The target was a type II toxin-antitoxin system PemK/MazF family toxin from Pseudomonadota.

Target sequence: MKRGDFVTITMQGDFGKPRPALVIQANHFSESATVTVLPVTSTLVAAPLLRIKLQPEMENGLQKPSQVMIDKIMTVKREKVGPTFGRLDANVLVEVERCLALFLGIAK

Starting antibody Fv, with heavy (HC) and light (LC) chains each numbered sequentially: VH: QVQLVQSGAEVKKPGSSVKVSCKASGGTFTNYYIHWVRQAPGQGLEWIGRIFAKHDITNYNQKFKGRATITADKSTSTAYMELSSLRSEDTAVYYCARTHETYLGLLGYWGQGTLVTVSS VL: QIQLTQSPSSLSASVGDRVTITCSASSSIFNVYWYQQKPGKAPKAWIYYTDNLLSGVPSRFSGSGSGTDYTLTISSLQPEDFATYYCQQSDYTSYTFGGGTKVEIK

The two are predicted to dock like this:
Amino acid sequence: MKRGDFVTITMQGDFGKPRPALVIQANHFSESATVTVLPVTSTLVAAPLLRIKLQPEMENGLQKPSQVMIDKIMTVKREKVGPTFGRLDANVLVEVERCLALFLGIAK
Amino acid sequence: QVQLVQSGAEVKKPGSSVKVSCKASGGTFTNYYIHWVRQAPGQGLEWIGRIFAKHDITNYNQKFKGRATITADKSTSTAYMELSSLRSEDTAVYYCARTHETYLGLLGYWGQGTLVTVSS
Amino acid sequence: QIQLTQSPSSLSASVGDRVTITCSASSSIFNVYWYQQKPGKAPKAWIYYTDNLLSGVPSRFSGSGSGTDYTLTISSLQPEDFATYYCQQSDYTSYTFGGGTKVEIK
Repeated sequence: MKRGDFVTITMQGDFGKPRPALVIQANHFSESATVTVLPVTSTLVAAPLLRIKLQPEMENGLQKPSQVMIDKIMTVKREKVGPTFGRLDANVLVEVERCLALFLGIAK
Repeated sequence: QVQLVQSGAEVKKPGSSVKVSCKASGGTFTNYYIHWVRQAPGQGLEWIGRIFAKHDITNYNQKFKGRATITADKSTSTAYMELSSLRSEDTAVYYCARTHETYLGLLGYWGQGTLVTVSS
Repeated sequence: QIQLTQSPSSLSASVGDRVTITCSASSSIFNVYWYQQKPGKAPKAWIYYTDNLLSGVPSRFSGSGSGTDYTLTISSLQPEDFATYYCQQSDYTSYTFGGGTKVEIK
């Protein structure tokens, strides 16, 4: 898996259903025992800096209008991560990175 | 016009492997998933897996994990499905299919099918 | 893993009959896709997103449903409609087909 990949994650308490997530950790850490991701939701809300809107595309593998959740970054054990099913467009990944930096207080 | 042309029928012994090819034309090969679906005689359709050649993304039905390997050759616009450790219940017609241009969950275009017979 | 159960597995009907085929999912799904397959031929895409007909599909076909329960209906069966029909769903990494419904001439 690589930064910018869409993967499934399985979390206890979500009835074991796989959920989509965006890999955001740098590729230097690809061998880590954990994977840091941004969850993806199909529950759409108006939150311009906290939600990045995505339409279904062949390359991203999403099947419904979705949002990347900037404020919900999480780190999960590698065994909780399912297979890669898509990849985020590089230009949109830059937008995600900018929003994440703003959210974390790294950028103005 | 999208066209998927598959390799010819194969007769195999139990324990061996088969590799079926699927040559795609009529579109940009790397921009679309190629799926593999099989159908045993008198039975329904069973999804094996898929590949997105642009990024070498593969997904498999858990039933075939460890036995099926899906690959692609971008230079020839050809996808391959290899099934190992063949058993008699692997006798089926093997189809390749490409996703529709717009509807990602839809297998919009299908090859003619490849009969693989596994017998002693 | 989501399972799709089609009912009936086969049916016999006369030309002009109204035919209904059901597809039930083991848990809630967003859409189904339908395929028509004639003997000795590859499946053809027929209906997408539950209720949208592919180009060239006769208007006597319709799809409906939500949640776990989906249907394909043929309002007035024609001789060329005798085939096996499959429902299919997909999630992010997995594709599942129903067992099929064979529609035969009475």

All structures and binding outcomes described here were computed, not measured.

## Variant 1: HC R50V

In the starting design, the first baseline, HC R50 of CDR-H2 only grazed target F85. Predicted affinity decreased with valine, and the baseline was kept. HC V50 made no stable target contact, and other contacts shifted, with HC T99 losing target M58. The long arginine may have supported neighboring interface residues.

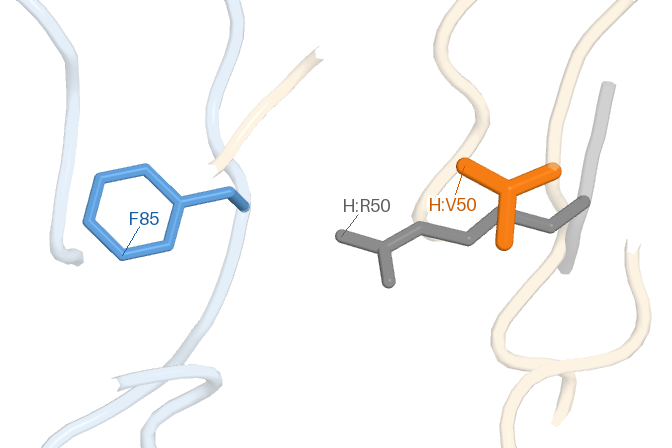
HC R50V near target F85, with the old side chain gray, the new one orange and the target blue. These views use one predicted model apiece and draw its polar contacts as dashes; the text counts only contacts that most of the models share.

## Variant 2: HC F52I + HC L104W

HC F52 in CDR-H2 lay against target M58 and E59, and HC L104 in CDR-H3 against target P56, E57 and M58. The pair caused a large decrease in predicted affinity and was dropped. The complex could not be modelled reliably. Loss of a flat ring or crowding by tryptophan may have disrupted the fit around target M58.

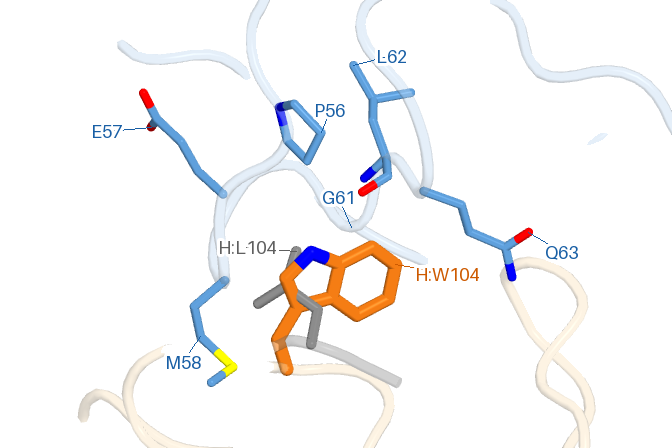
HC L104W with target P56, E57, M58 and G61 to Q63.

## Variant 3: HC Y33L + HC F52R

HC Y33 in CDR-H1 contacted target M58 and hydrogen-bonded to the target F85 backbone, while HC F52 covered target M58 and E59. Predicted affinity decreased sharply, leaving the baseline in place. No dependable binding geometry emerged. Both mutations removed aromatic rings, which pack well against methionine, although their effects could not be separated.

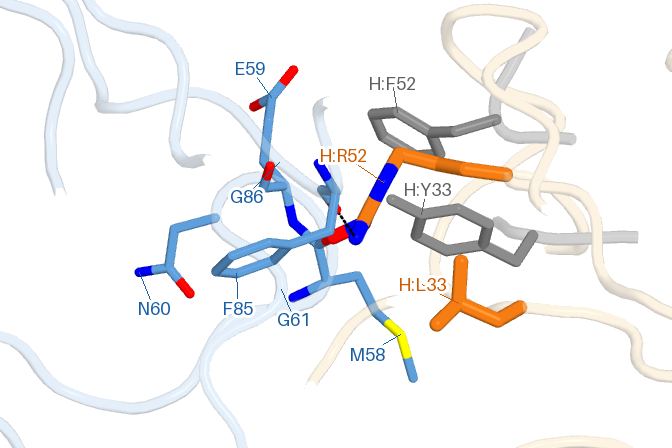
HC Y33L + HC F52R with target M58 to G61, F85 and G86.

## Variant 4: HC F52K + LC F30E

HC F52 rested on target M58 and E59, and LC F30 in CDR-L1 on target K64. Predicted affinity decreased, and neither mutation was kept. HC K52 hydrogen-bonded to the backbone of target M58 and E59, and LC E30 added a salt bridge to target K64, but HC Y33 lost its packing on target M58. The polar gains apparently did not repay the lost aromatic packing.

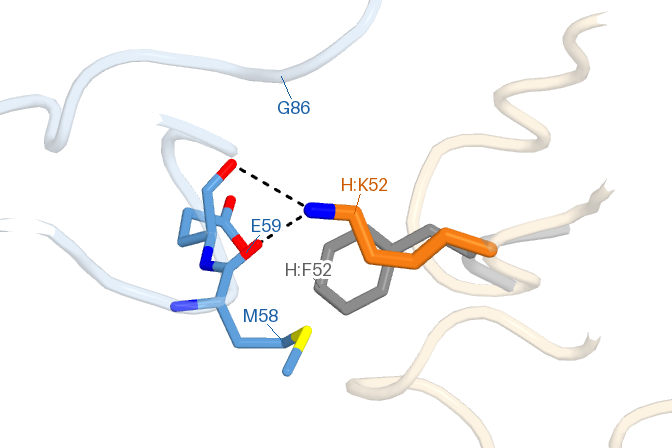
HC F52K with target M58, E59 and G86.

## Variant 5: HC Y33W

HC Y33 touched target M58 and formed a hydrogen bond with the target F85 backbone. Tryptophan increased predicted affinity, and this variant became the baseline. HC W33 packed against both target M58 and F85 and hydrogen-bonded to the M58 backbone, while HC K54 gained packing on target E59. The larger indole probably bridged the two hydrophobic side chains better while still offering a hydrogen-bond donor.

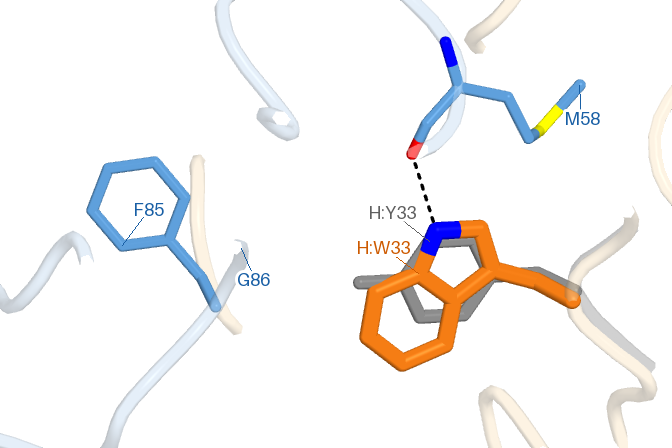
HC Y33W with target M58, F85 and G86.

## Variant 6: HC H55N + HC I57N

In CDR-H2, HC H55 packed against and hydrogen-bonded to target E59 and R87, and HC I57 lay along target T84 to G86. Predicted affinity decreased, so the baseline stood. HC N55 had no lasting contact, HC N57 reached only target T84, adding a backbone hydrogen bond, and HC L104 shifted toward target G61 and Q63. The small, polar asparagines likely covered this surface less well.

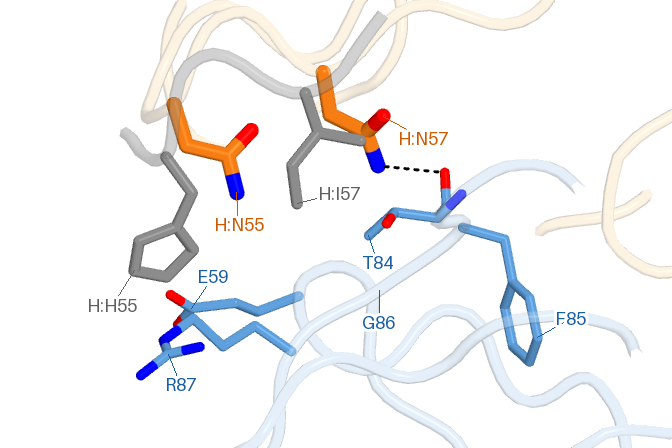
HC H55N + HC I57N with target E59 and T84 to R87.

## Variant 7: HC G105Y + LC F30D

HC G105 in CDR-H3 had no stable target contact, and LC F30 leaned on target K64. Predicted affinity increased, and both mutations entered the baseline. HC Y105 hydrogen-bonded to the target G61 backbone and packed against target Q63, while LC D30 formed a salt bridge with target K64. LC Y92 traded target L62 for Q63. Either the added contacts or the charge pairing could have produced the gain.

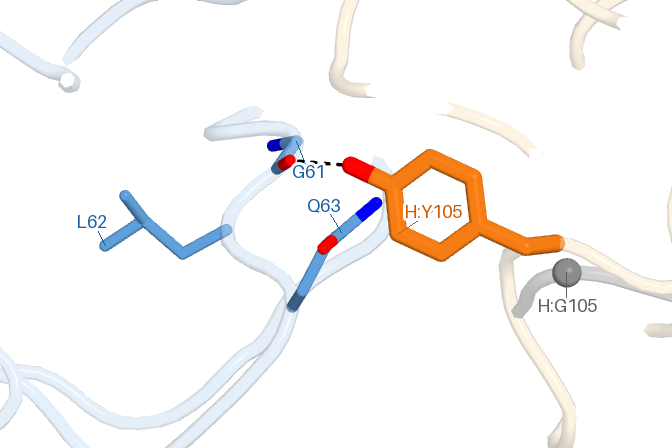
HC G105Y with target G61, L62 and Q63.

## Variant 8: HC W33F + HC N59D

HC W33 spanned target M58 and F85, and HC N59 in CDR-H2 hydrogen-bonded to the target T84 backbone. A large decrease in predicted affinity followed, and the variant was set aside. Its placement was too uncertain to assign contacts. Both mutations removed side-chain hydrogen-bond donors, which may have left target backbone groups without partners.

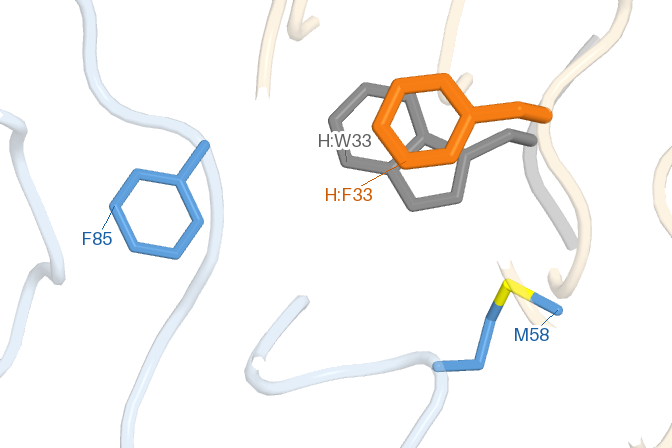
HC W33F with target M58 and F85.

## Variant 9: HC N31K + LC D91G

HC N31 in CDR-H1 brushed target M58, and LC D91 in CDR-L3 made only marginal contact with target Q63. The pair increased predicted affinity and was carried forward. HC K31 remained peripheral, whereas the LC G91 backbone hydrogen-bonded to target Q63. Glycine's flexibility may have eased that bond, though the more positive net charge could also have contributed.

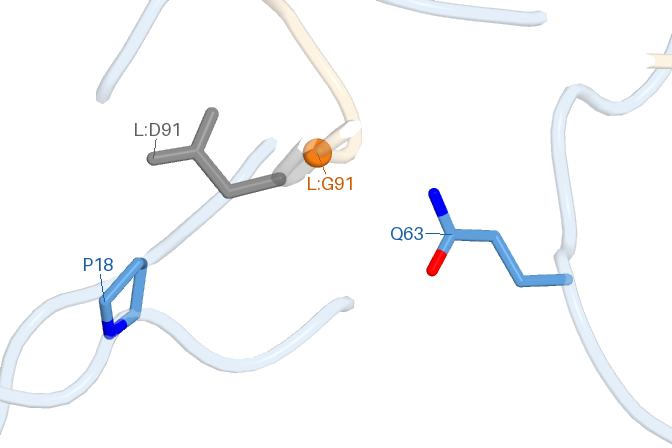
LC D91G with target P18 and Q63.

## Variant 10: LC G91M + LC Y92M

LC G91 bonded to target Q63 through its backbone, and LC Y92 contacted target T8, P20, Q63 and F85. With two methionines, predicted affinity decreased, and the baseline was retained. LC M91 lost the hydrogen bond, and LC M92 kept only target T8 and P20. Weaker engagement of target Q63 and F85 was a plausible cause.

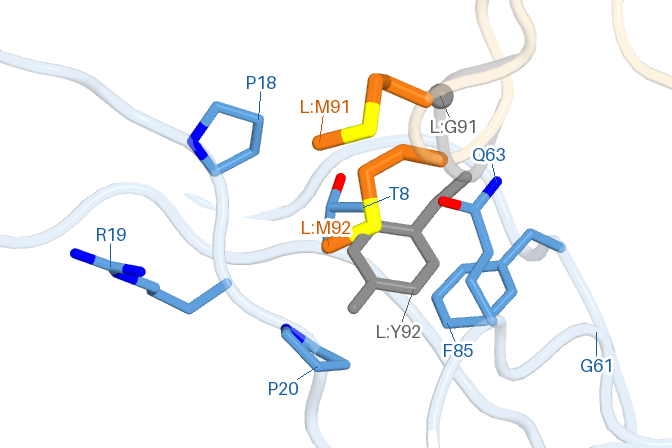
LC G91M + LC Y92M with target T8, P20, Q63 and F85.

## Variant 11: LC D30Q + LC T93V

LC D30 formed a salt bridge with target K64, and LC T93 in CDR-L3 sat against target P83 and F85. Predicted affinity was essentially unchanged, and the variant was not adopted. LC Q30 still touched target K64 without the salt bridge, and valine, similar in shape to threonine, preserved the packing. The salt bridge therefore seemed dispensable, unless valine offset its loss.

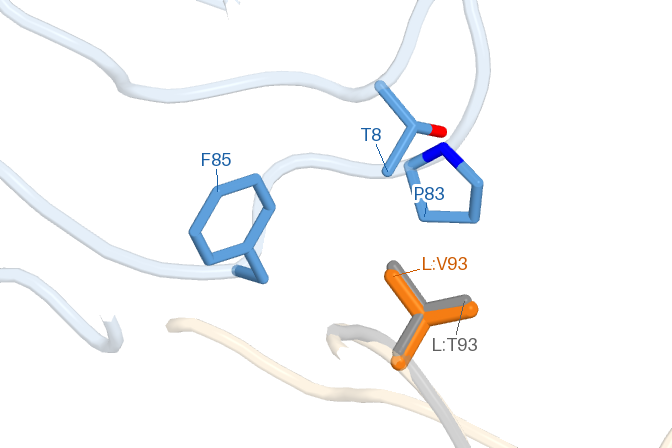
LC T93V with target T8, P83 and F85.

## Variant 12: LC D30E + LC Y92I

LC D30 paired with target K64, while LC Y92 reached target T8, P20, Q63 and F85. Predicted affinity stayed about level, and the baseline remained. LC E30 preserved the salt bridge, and LC I92 retained target T8 and F85. A branched hydrophobic side chain appeared adequate in this combination.

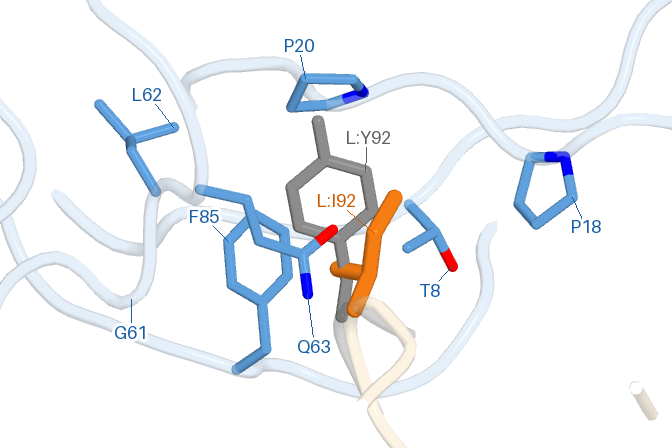
LC Y92I with target T8, P20, Q63 and F85.

## Variant 13: HC H55Y + HC Y105N

HC H55 hydrogen-bonded to target E59 and packed against E59 and R87. HC Y105 bonded to the backbone of target G61 and L62 and touched target L62 and Q63. There was little change in predicted affinity, and neither mutation was kept. HC Y55 reproduced the histidine's contacts, whereas HC N105 merely skimmed target Q63, and LC Y92 regained target L62. The HC Y105 contacts thus seemed to contribute little.

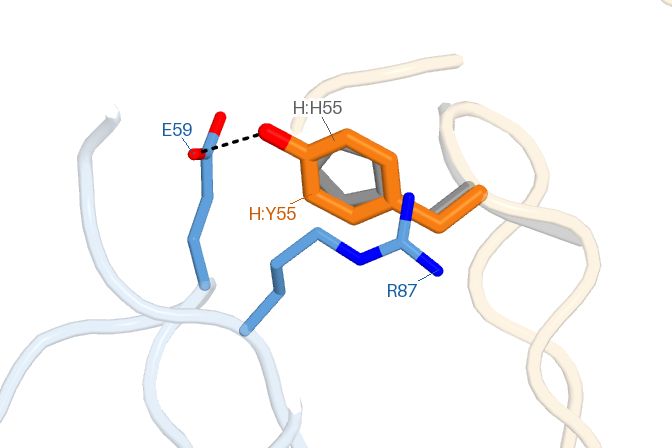
HC H55Y with target E59 and R87.

## Variant 14: HC K31V + HC R50K

HC K31 and HC R50 lightly touched target M58 and F85, respectively. Predicted affinity decreased, and the pair was discarded. HC V31 still grazed target M58, and HC K50 had no persistent contact. These small differences did not explain the result, although both this variant and variant 1 removed HC R50.

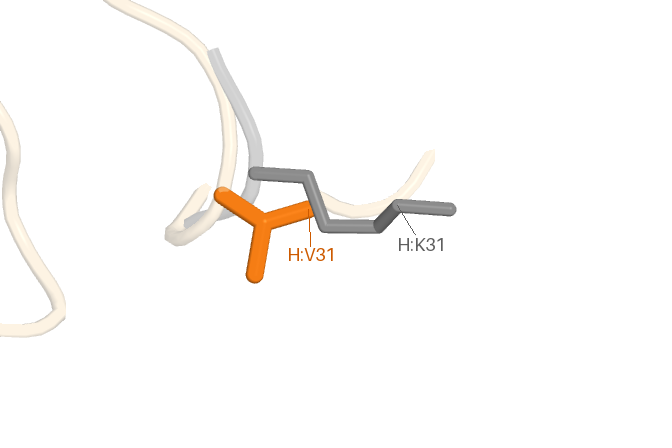
HC K31V, with no target residue close enough to be drawn.

## Variant 15: HC H55Y

HC H55, which lay against target E59 and R87, was mutated alone. Predicted affinity held roughly steady, and the baseline kept its histidine. Tyrosine maintained that packing and the hydrogen bond to target E59, although HC K54 no longer packed against E59. Either ring, each able to hydrogen-bond, apparently suited this site.

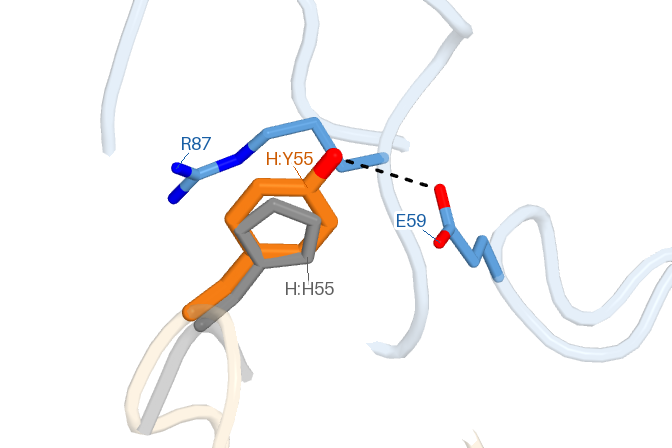
HC H55Y beside target E59 and R87.

## Variant 16: HC H55E + LC Y92S

HC H55 engaged target E59 and R87, and LC Y92 covered target T8, P20, Q63 and F85. Predicted affinity decreased greatly, and the baseline was unchanged. HC E55 formed a salt bridge with target R87 but placed its negative charge near target E59. LC S92 retained only target F85. Charge repulsion, lost packing or both were probably responsible.

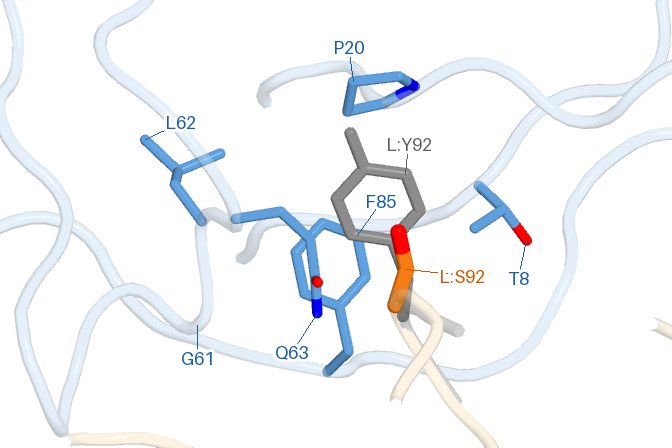
LC Y92S with target T8, P20, Q63 and F85.

## Variant 17: HC T102K + HC Y105G

HC T102 in CDR-H3 had no stable target contact, whereas HC Y105 engaged target G61, L62 and Q63. Predicted affinity increased, making this variant the baseline. HC K102 and HC G105 only brushed target M58 and Q63, respectively. HC L104 exchanged target P56 and E57 for G61, and LC Y92 lost target Q63. The contacts did not readily explain the gain, which may have reflected loop flexibility or added positive charge.

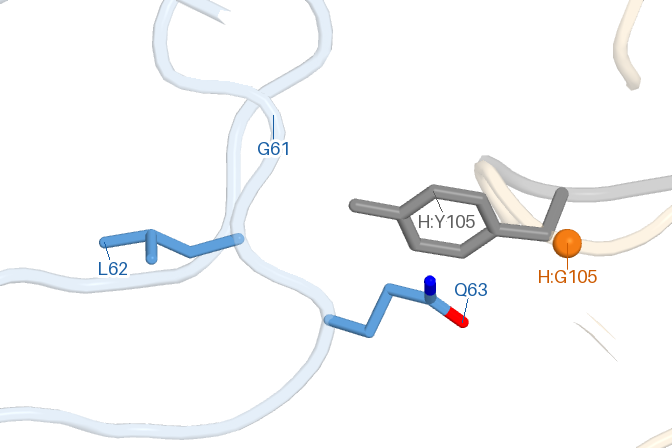
HC Y105G with target G61, L62 and Q63.

## Final design and interface preferences

Variant 17 was the best design overall, with a confidently modelled interface and a large increase in predicted affinity over the start. It carried HC N31K + HC Y33W + HC T102K + LC F30D + LC D91G, with HC 105 restored to glycine.

Final sequence: VH: QVQLVQSGAEVKKPGSSVKVSCKASGGTFTKYWIHWVRQAPGQGLEWIGRIFAKHDITNYNQKFKGRATITADKSTSTAYMELSSLRSEDTAVYYCARTHEKYLGLLGYWGQGTLVTVSS VL: QIQLTQSPSSLSASVGDRVTITCSASSSIDNVYWYQQKPGKAPKAWIYYTDNLLSGVPSRFSGSGSGTDYTLTISSLQPEDFATYYCQQSGYTSYTFGGGTKVEIK

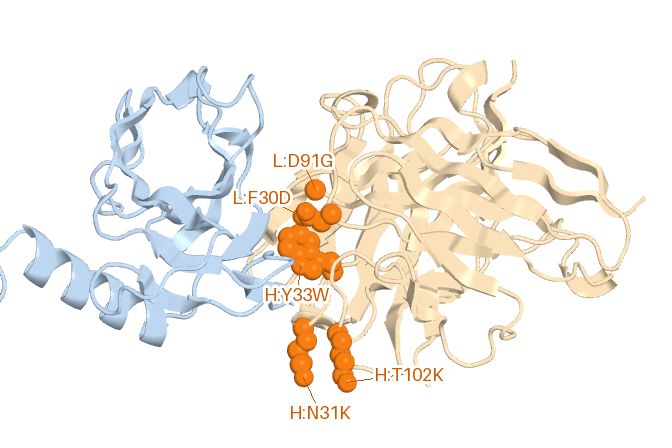
The final complex, with the target pale blue, the binder pale orange and side chains differing from the start as orange spheres.

The predictions favored aromatic and hydrophobic packing around target M58, chiefly from HC Y32, W33, F52 and L104, and around target F85, from HC W33, HC I57, LC Y92 and LC T93. HC Y33W was the only mutation shown to increase predicted affinity alone. Target E59 was matched by HC K54 and by histidine or tyrosine at HC 55, which also covered target R87. Hydrogen bonds joined HC N59 to target T84, and LC S90 and the LC G91 backbone to target Q63.

In paired mutations, LC 30 accepted aspartate, glutamate or glutamine opposite target K64, LC 92 accepted isoleucine, and LC 93 accepted valine. HC 105 needed no large side chain, and lysines at HC 31 and 102 accompanied gains without a clear contact role. The predictions disfavored replacing HC R50. They also disfavored combinations that shrank HC 33, removed the HC F52 ring, put asparagines at HC 55 and 57, introduced an acid at HC 55 or 59, or placed serine or methionine at LC 92.